# Editing a nanobody against a Balneolaceae response regulator

The starting design is a 125-residue nanobody that sets all three CDRs against a loop-rich face of a response regulator from Balneolaceae. All structures and binding outcomes here are computed, and none has been measured.

Target: MEIFIVEDDRVLQLMLKKMVERLGHHVSGTAINGSEATKEIITSTPDLLLMDIQLKDDIDGIQVVESVKKELDIPVIYITGNSDFKFQERANSFGYIDYLIKPISFETLTKSISKVNGIG

Starting nanobody: DVQLVESGGGSVQAGGSLRLSCAASGKIRHNYVLGWFRQAPGKEREGVAAGTPITGNTYYADSVKGRFTVSLDNAENTVYLQMNSLKPEDTALYYCAAGQPRLLESFLGGNPAYWGQGTQVTVSS

Co-folded model of the target and the binder:
């Protein structure tokens, strides 16, 4: 499975990449801000998005997903430090597989990814 | 490359049912859209129904809503089209198609990258 990671903290991004690879999946790309994420996701058409909500530019991860879903039908797992119910409601309006609050463990990520259809 | 093989076509009287299947093989990605198009003699090809296996989302043309059902078997890389309450207007050559994970309405309105050979469905009055 080709997985795209959007995370503005480079240490966390590398940690997520290593977790994804340990599961036997491939990281098709990474991004640290919303405008870059949107362009790269639409171009590379990954199988799954791991999406942080708070990003470095004025485009948050939910807006990225909104823009992507105007073009593509891709499953999303949010991984965020934001527990505000209002953001989760916004995220839910565009659909997601799971909404994970940081910090996350390898076991939590494994369980969440296993919810994606067609993942064996 | 992706290869698509349709089966299940045939002749049926109006009001009857048929089930089409399409087996996909080759380098199919988990996120590809699978769908059905049809072409009646002398008419342009039209999108009928589609689904994205990895999300489970489905979409139907207005002319078949409520009568046709798409189902997806991720383990077998197979898409099915259950056609109920068939009408003579449904007579066409039915094609399976596959492509990038576009929105399903856009998929049915576009030109997907991969096509099957087609299976004939004939509905007599």

Numbering runs sequentially along each chain, without an antibody scheme. Two target aspartates organize the site. In CDR1, Arg29 forms a salt bridge with target Asp47, Asn31 hydrogen-bonds to the same aspartate, and both reach the backbone of target Thr45. In CDR2, Thr52, Thr55 and Asn57 hydrogen-bond to target Asp73, while Ile54 rests on target Asp47, Pro75 and Val116. In CDR3, Pro101 and Leu103 pair their backbones with those of target Asp73 and Glu71, respectively.

1. With H30M, I54Q and L103Q in place, one edit in each CDR, the target is predicted to be engaged worse than by the starting design. Binder His30 only grazes the target, whereas Ile54 and Leu103 provide nonpolar packing, the latter along target Lys70, Glu71 and Leu72. The mutant cannot be placed reliably, and no single edit can be blamed. The starting design remains the running best.

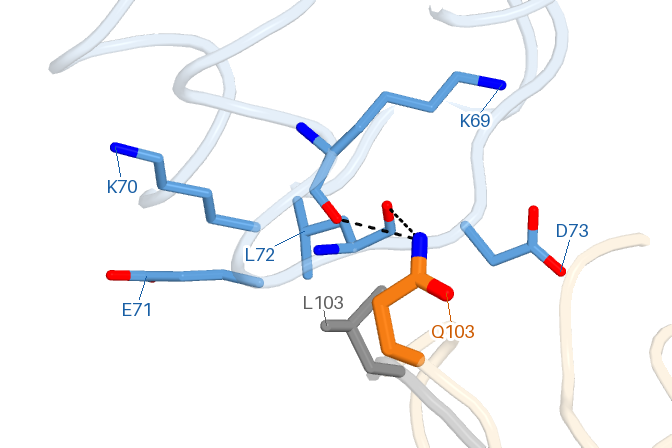
L103Q beside target Lys69 to Asp73, with the old side chain gray, the new one orange and target residues blue. In every panel, a dashed line is a polar contact in that particular model; the discussion ignores those that don't recur across predictions.

2. The mutant assessed here is L103Q alone, and its predicted binding is stronger than that of the running best. The glutamine keeps the backbone pairing with target Glu71 and the contact with Leu72, and adds hydrogen bonds to the target backbone at Lys69 and Leu72. An amide can satisfy exposed peptide groups as leucine cannot, which probably explains the gain. L103Q is carried forward, and the previous loss evidently involves H30M, I54Q or both.

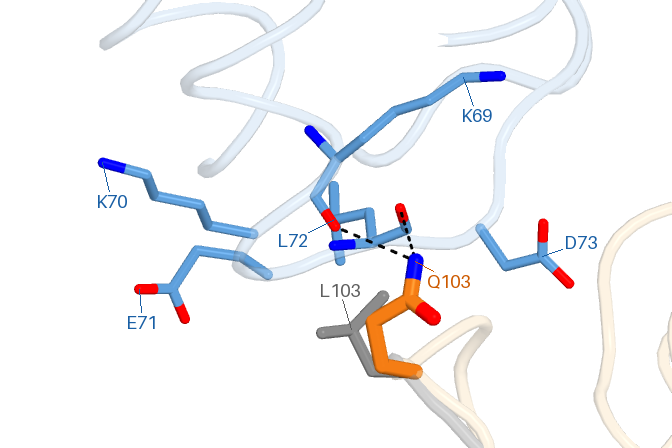
L103Q against the target stretch from Lys69 to Asp73.

3. The likely effect of H30W is that predicted binding gets weaker, though the result is uncertain. In the running best, this CDR1 histidine lies against target Met1 and Asp47 and hydrogen-bonds to the backbone of Ile119. Tryptophan keeps the packing and reaches target Gly118, but loses that bond. Elsewhere, binder Asn31 gains a backbone hydrogen bond to target Asp47, and binder Thr55 loses contact with target Ile74. The larger ring may shift the fit, and His30 stays.

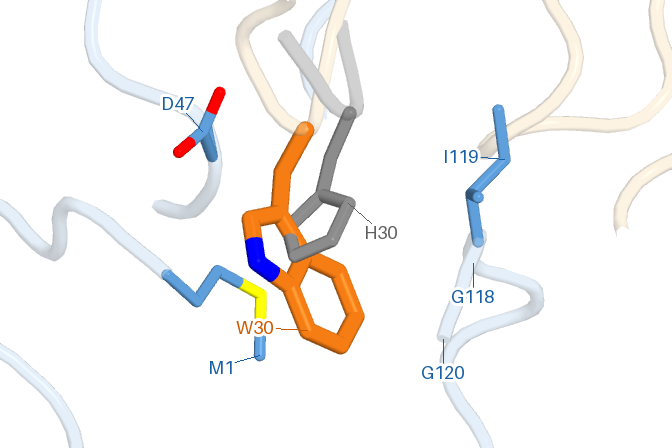
H30W with target Met1, Asp47 and Gly118 to Gly120.

4. The thing to know about R102L is that it strengthens the modelled interaction with the target. Arginine and leucine at this CDR3 position both merely brush target Glu71, Leu72 and Asp73, so the contacts do not explain the improvement. Leu102 joins Gln103 in the running best.

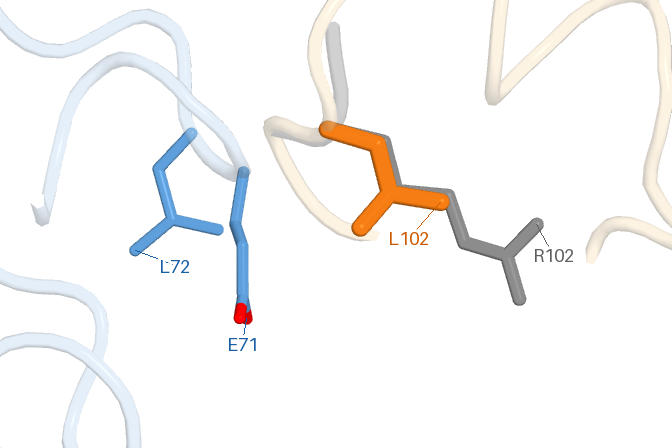
R102L near target Glu71 and Leu72.

5. With N31G in place, the target is expected to be engaged far worse than by the running best. The CDR1 asparagine hydrogen-bonds to target Asp47 and to the backbone of Thr45 and Pro46. Glycine removes the amide and makes the loop more flexible, and either change could account for the loss, although the mutant has no dependable pose to inspect. Asn31 stays.

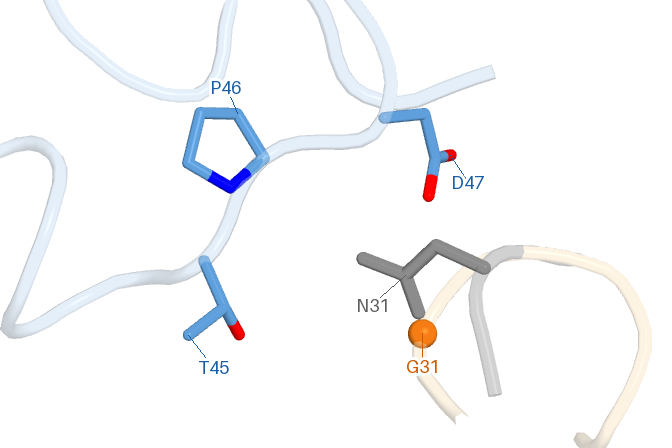
N31G, overlaid on the earlier design's pose, with target Thr45, Pro46 and Asp47.

6. Next comes L102E, whose computed binding is far weaker than that of the running best. Binder Leu102 has little contact to lose, and the mutant settles into no convincing position. A plausible cause is repulsion between the new carboxylate and nearby target Glu71 and Asp73. Charge cannot be the whole story at this position, however, since neutral leucine outdoes arginine. Leu102 is retained.

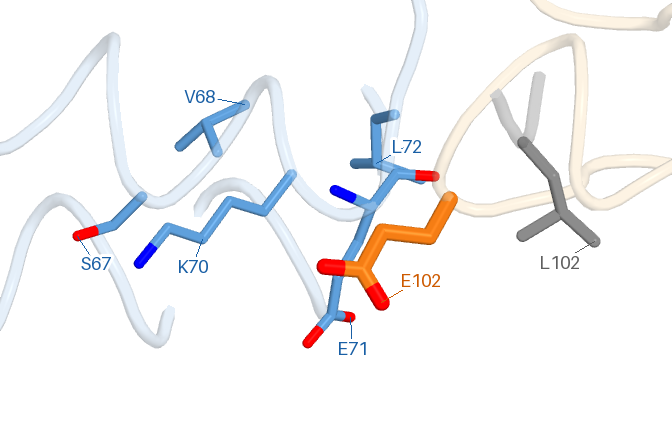
L102E, overlaid on the earlier design's pose, near target Lys70, Glu71 and Leu72.

7. The predicted effect of G56H is that binding gets much weaker. This CDR2 glycine scarcely meets target Asn117, but it sits between binder Thr55 and Asn57, which both bond to target Asp73. The loop may need a conformation or a clearance that histidine does not allow, though the mutant's placement is too uncertain to tell. Gly56 stays.

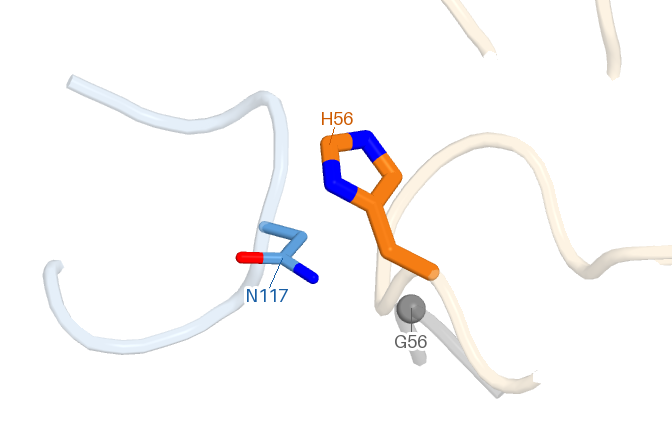
G56H, overlaid on the earlier design's pose, beside target Asn117.

8. Taken together, H30N, T55H and Q103R greatly weaken the modelled interaction. Binder His30 contributes little in the running best, but Thr55 hydrogen-bonds to target Asp73 and fits against Ile74 and Pro75, while binder Gln103 bonds to the target backbone. Bulkier residues at 55 and 103 could spoil those fits. No trustworthy complex emerges, the effects cannot be separated, and all three edits are dropped.

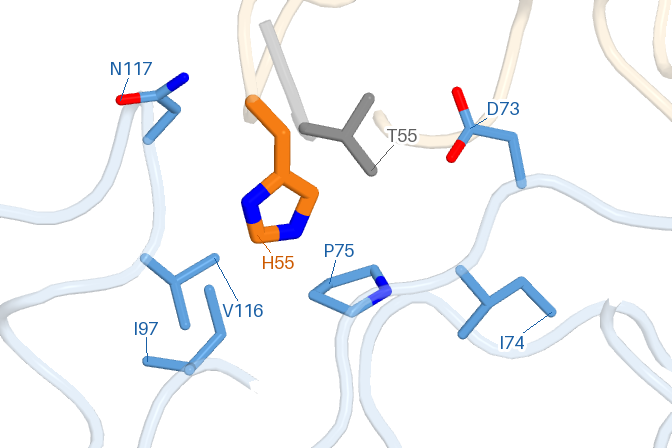
T55H, overlaid on the earlier design's pose, with target Asp73 to Pro75, Val116 and Asn117.

9. With P101R and L102G in place, predicted engagement is far worse than for the running best. Binder Pro101 leans on target Thr45 while its backbone pairs with target Asp73. Replacing a rigid proline and putting glycine next door could loosen this part of CDR3, but the mutant's own contacts cannot be read with confidence. Neither edit is kept.

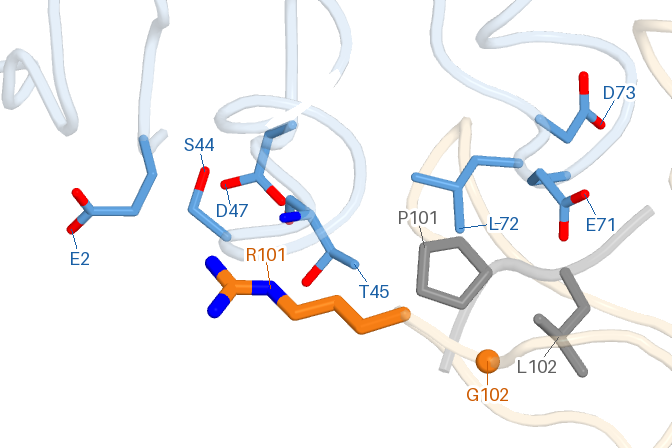
P101R and L102G with target Thr45, Asp47 and Glu71 to Asp73.

10. The mutant assessed here carries R29L and L102M, and its computed binding is far weaker than that of the running best. Leucine cannot reproduce the salt bridge from binder Arg29 to target Asp47, or its hydrogen bonds to target Thr45. That seems a likelier cause than the change at the lightly engaged position 102, but neither edit is isolated and the docking is unreliable. Both are discarded.

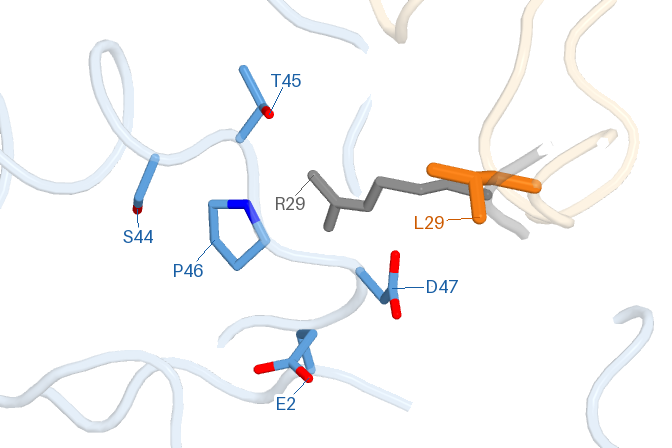
R29L with target Glu2 and Ser44 to Asp47.

11. The expected effect of H30R with Q100R is that binding gets stronger. Both original binder residues are at the fringe of the interface. Arg30 in CDR1 now lies against target Met1 and forms a salt bridge with Asp47, while Arg100 in CDR3 hydrogen-bonds to the backbone of Ile42 in a target helix. Binder Arg29 also gains a bond to the backbone of target Ser44. Arginine's reach and charge plausibly help, though the credit cannot be divided. Both edits are carried forward.

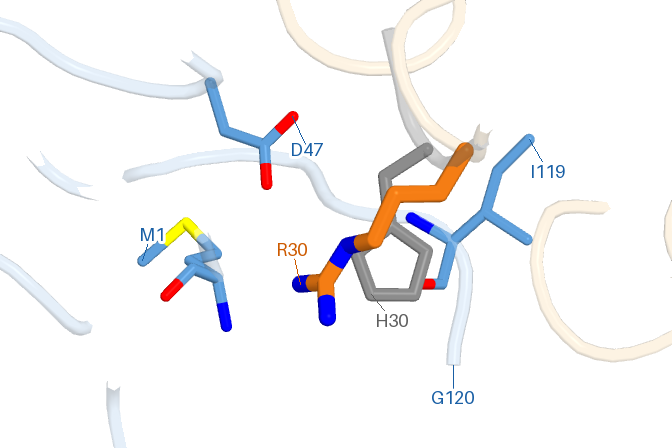
H30R with target Met1, Asp47, Ile119 and Gly120.

12. The thing to know about L102Y with Q103L is that the pair sharply weakens the predicted interaction. Restoring leucine at binder position 103 removes the amide that bonds to the backbone of target Lys69 and Leu72. Yet the starting design docks with that leucine, whereas this mutant finds no reliable pose, so the bulky tyrosine may contribute too. The running best is unchanged.

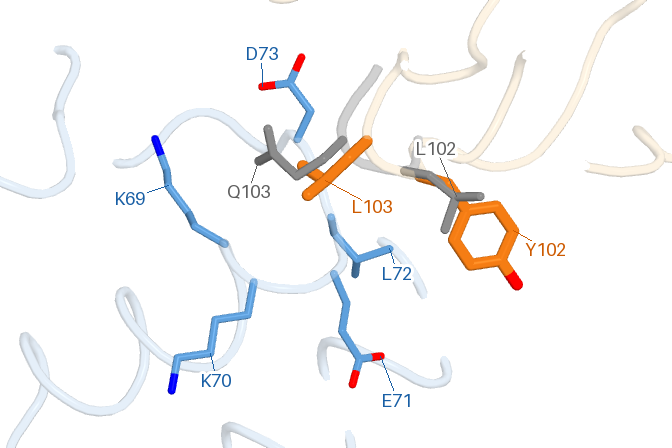
Q103L and L102Y along target Lys69 to Asp73.

13. With T52S, S106K and F107W in place, the target is predicted to be engaged better than by the running best. In CDR2, Ser52 keeps the hydrogen bond to target Asp73 without threonine's packing. In CDR3, Lys106 makes a salt bridge to target Glu71 where serine had no lasting contact, and neither aromatic residue at 107 touches the target consistently. The new charge pair is an attractive explanation, but it is not tested alone. Binder Gln103 also loses its bonds to the backbone of target Lys69 and Leu72, so those appear dispensable here. All three edits are kept.

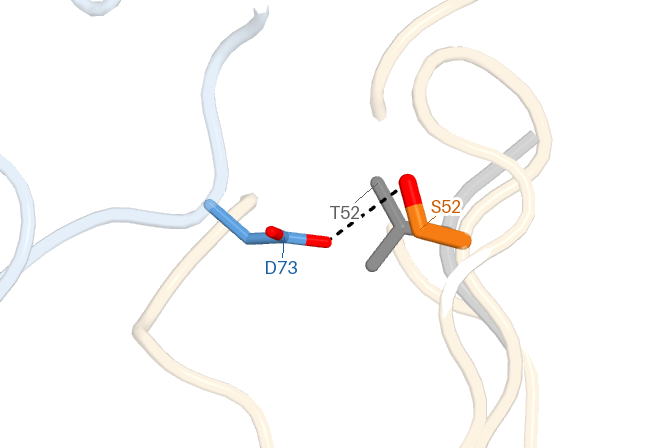
T52S beside target Asp73.

14. Here P101R is assessed alone, and its modelled binding is far weaker than that of the running best. The arginine keeps the backbone pairing with target Asp73, adds hydrogen bonds to the backbone of Pro46 and Asp73, and forms a salt bridge with Asp47. But the proline's packing on target Thr45 is gone, and binder Arg29 loses its bonds to target Thr45 and Asp47. The new contacts seem to come at the expense of a more valuable network. Pro101 stays.

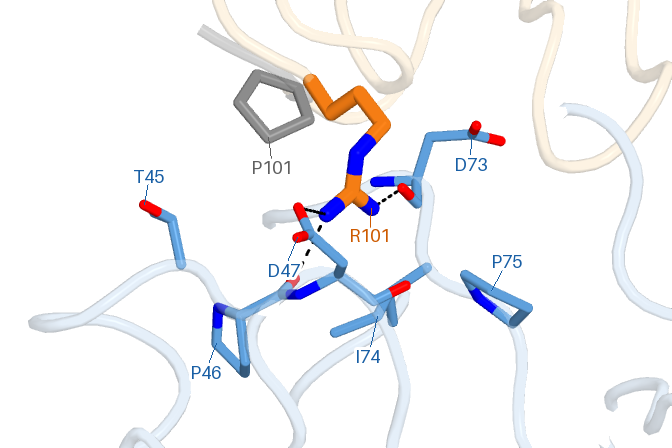
P101R between target Thr45 to Asp47 and Asp73 to Pro75.

15. The computed effect of N31K, S52G and P101N is that binding gets much weaker. Binder Lys31 pairs with target Glu2 in place of the asparagine's bonds to Thr45 and Asp47. Binder Gly52 loses the hydrogen bond to target Asp73, and Asn101 in CDR3 keeps only the backbone pairing. Binder Arg29 again lets go of target Thr45 and Asp47. Any of these losses could matter, and none of the edits is kept.

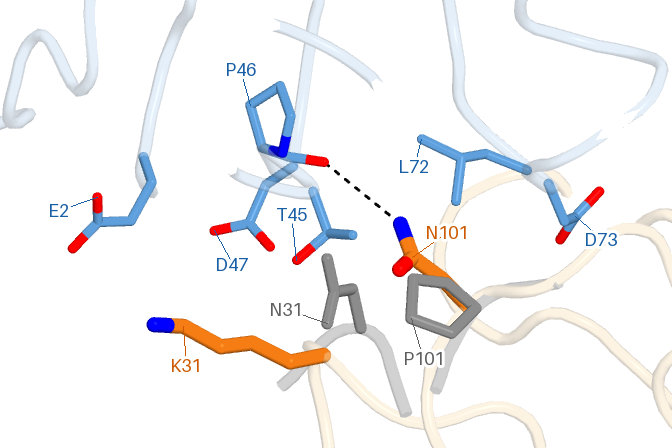
P101N and N31K with target Glu2, Thr45 to Asp47, Leu72 and Asp73.

16. What P101L does is greatly weaken the predicted interaction. The mutant gives no credible pose, so a nonpolar side chain alone apparently cannot replace the ring that rests on target Thr45. Together with P101R, this suggests that proline's compact shape and restrained backbone position CDR3 for its pairing with target Asp73. The edit is dropped.

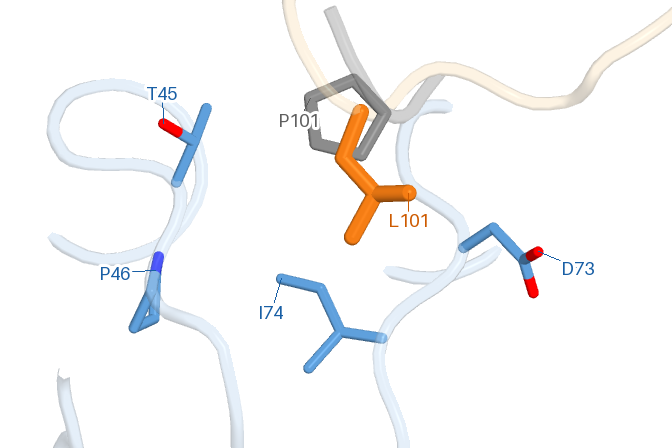
P101L with target Thr45, Pro46, Asp73 and Ile74.

The best design overall is mutant 13, which carries H30R, T52S, Q100R, R102L, L103Q, S106K and F107W. Its interface is confidently modelled, and it is predicted to bind far better than the starting design.

Final nanobody: DVQLVESGGGSVQAGGSLRLSCAASGKIRRNYVLGWFRQAPGKEREGVAAGSPITGNTYYADSVKGRFTVSLDNAENTVYLQMNSLKPEDTALYYCAAGRPLQLEKWLGGNPAYWGQGTQVTVSS

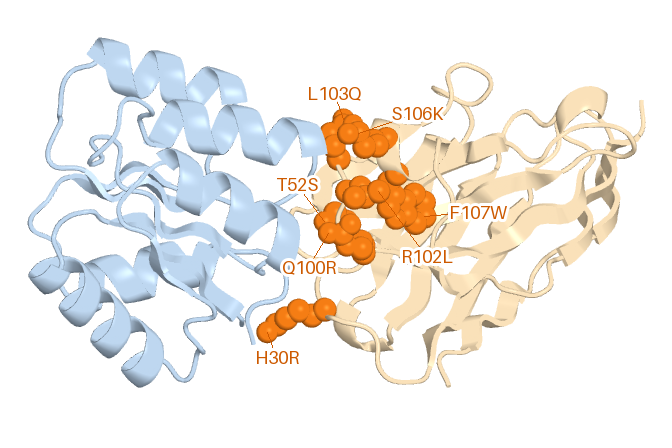
The whole final complex, with the target pale blue, the binder pale orange and side chains that differ from the start as orange spheres.

The predictions favor a binder that surrounds both target aspartates with hydrogen-bond donors. Binder Arg29 and Asn31 hold target Thr45 and Asp47, while small hydroxyl residues at binder positions 52 and 55, together with Asn57, hold target Asp73. Binder Ile54 covers nonpolar target Pro75 and Val116. In CDR3, Pro101 and Gln103 pair with the target backbone, and leucine is the best residue tried between them. Long, positive side chains at binder positions 30, 100 and 106 are also favored, although each arrives alongside other edits.

The predictions argue against replacing binder Pro101, stripping the side chain from Asn31, or placing glutamate at 102 or histidine at 56, and probably against tryptophan at 30. They also disfavor new salt bridges that come with the loss of binder Arg29's hold on the target.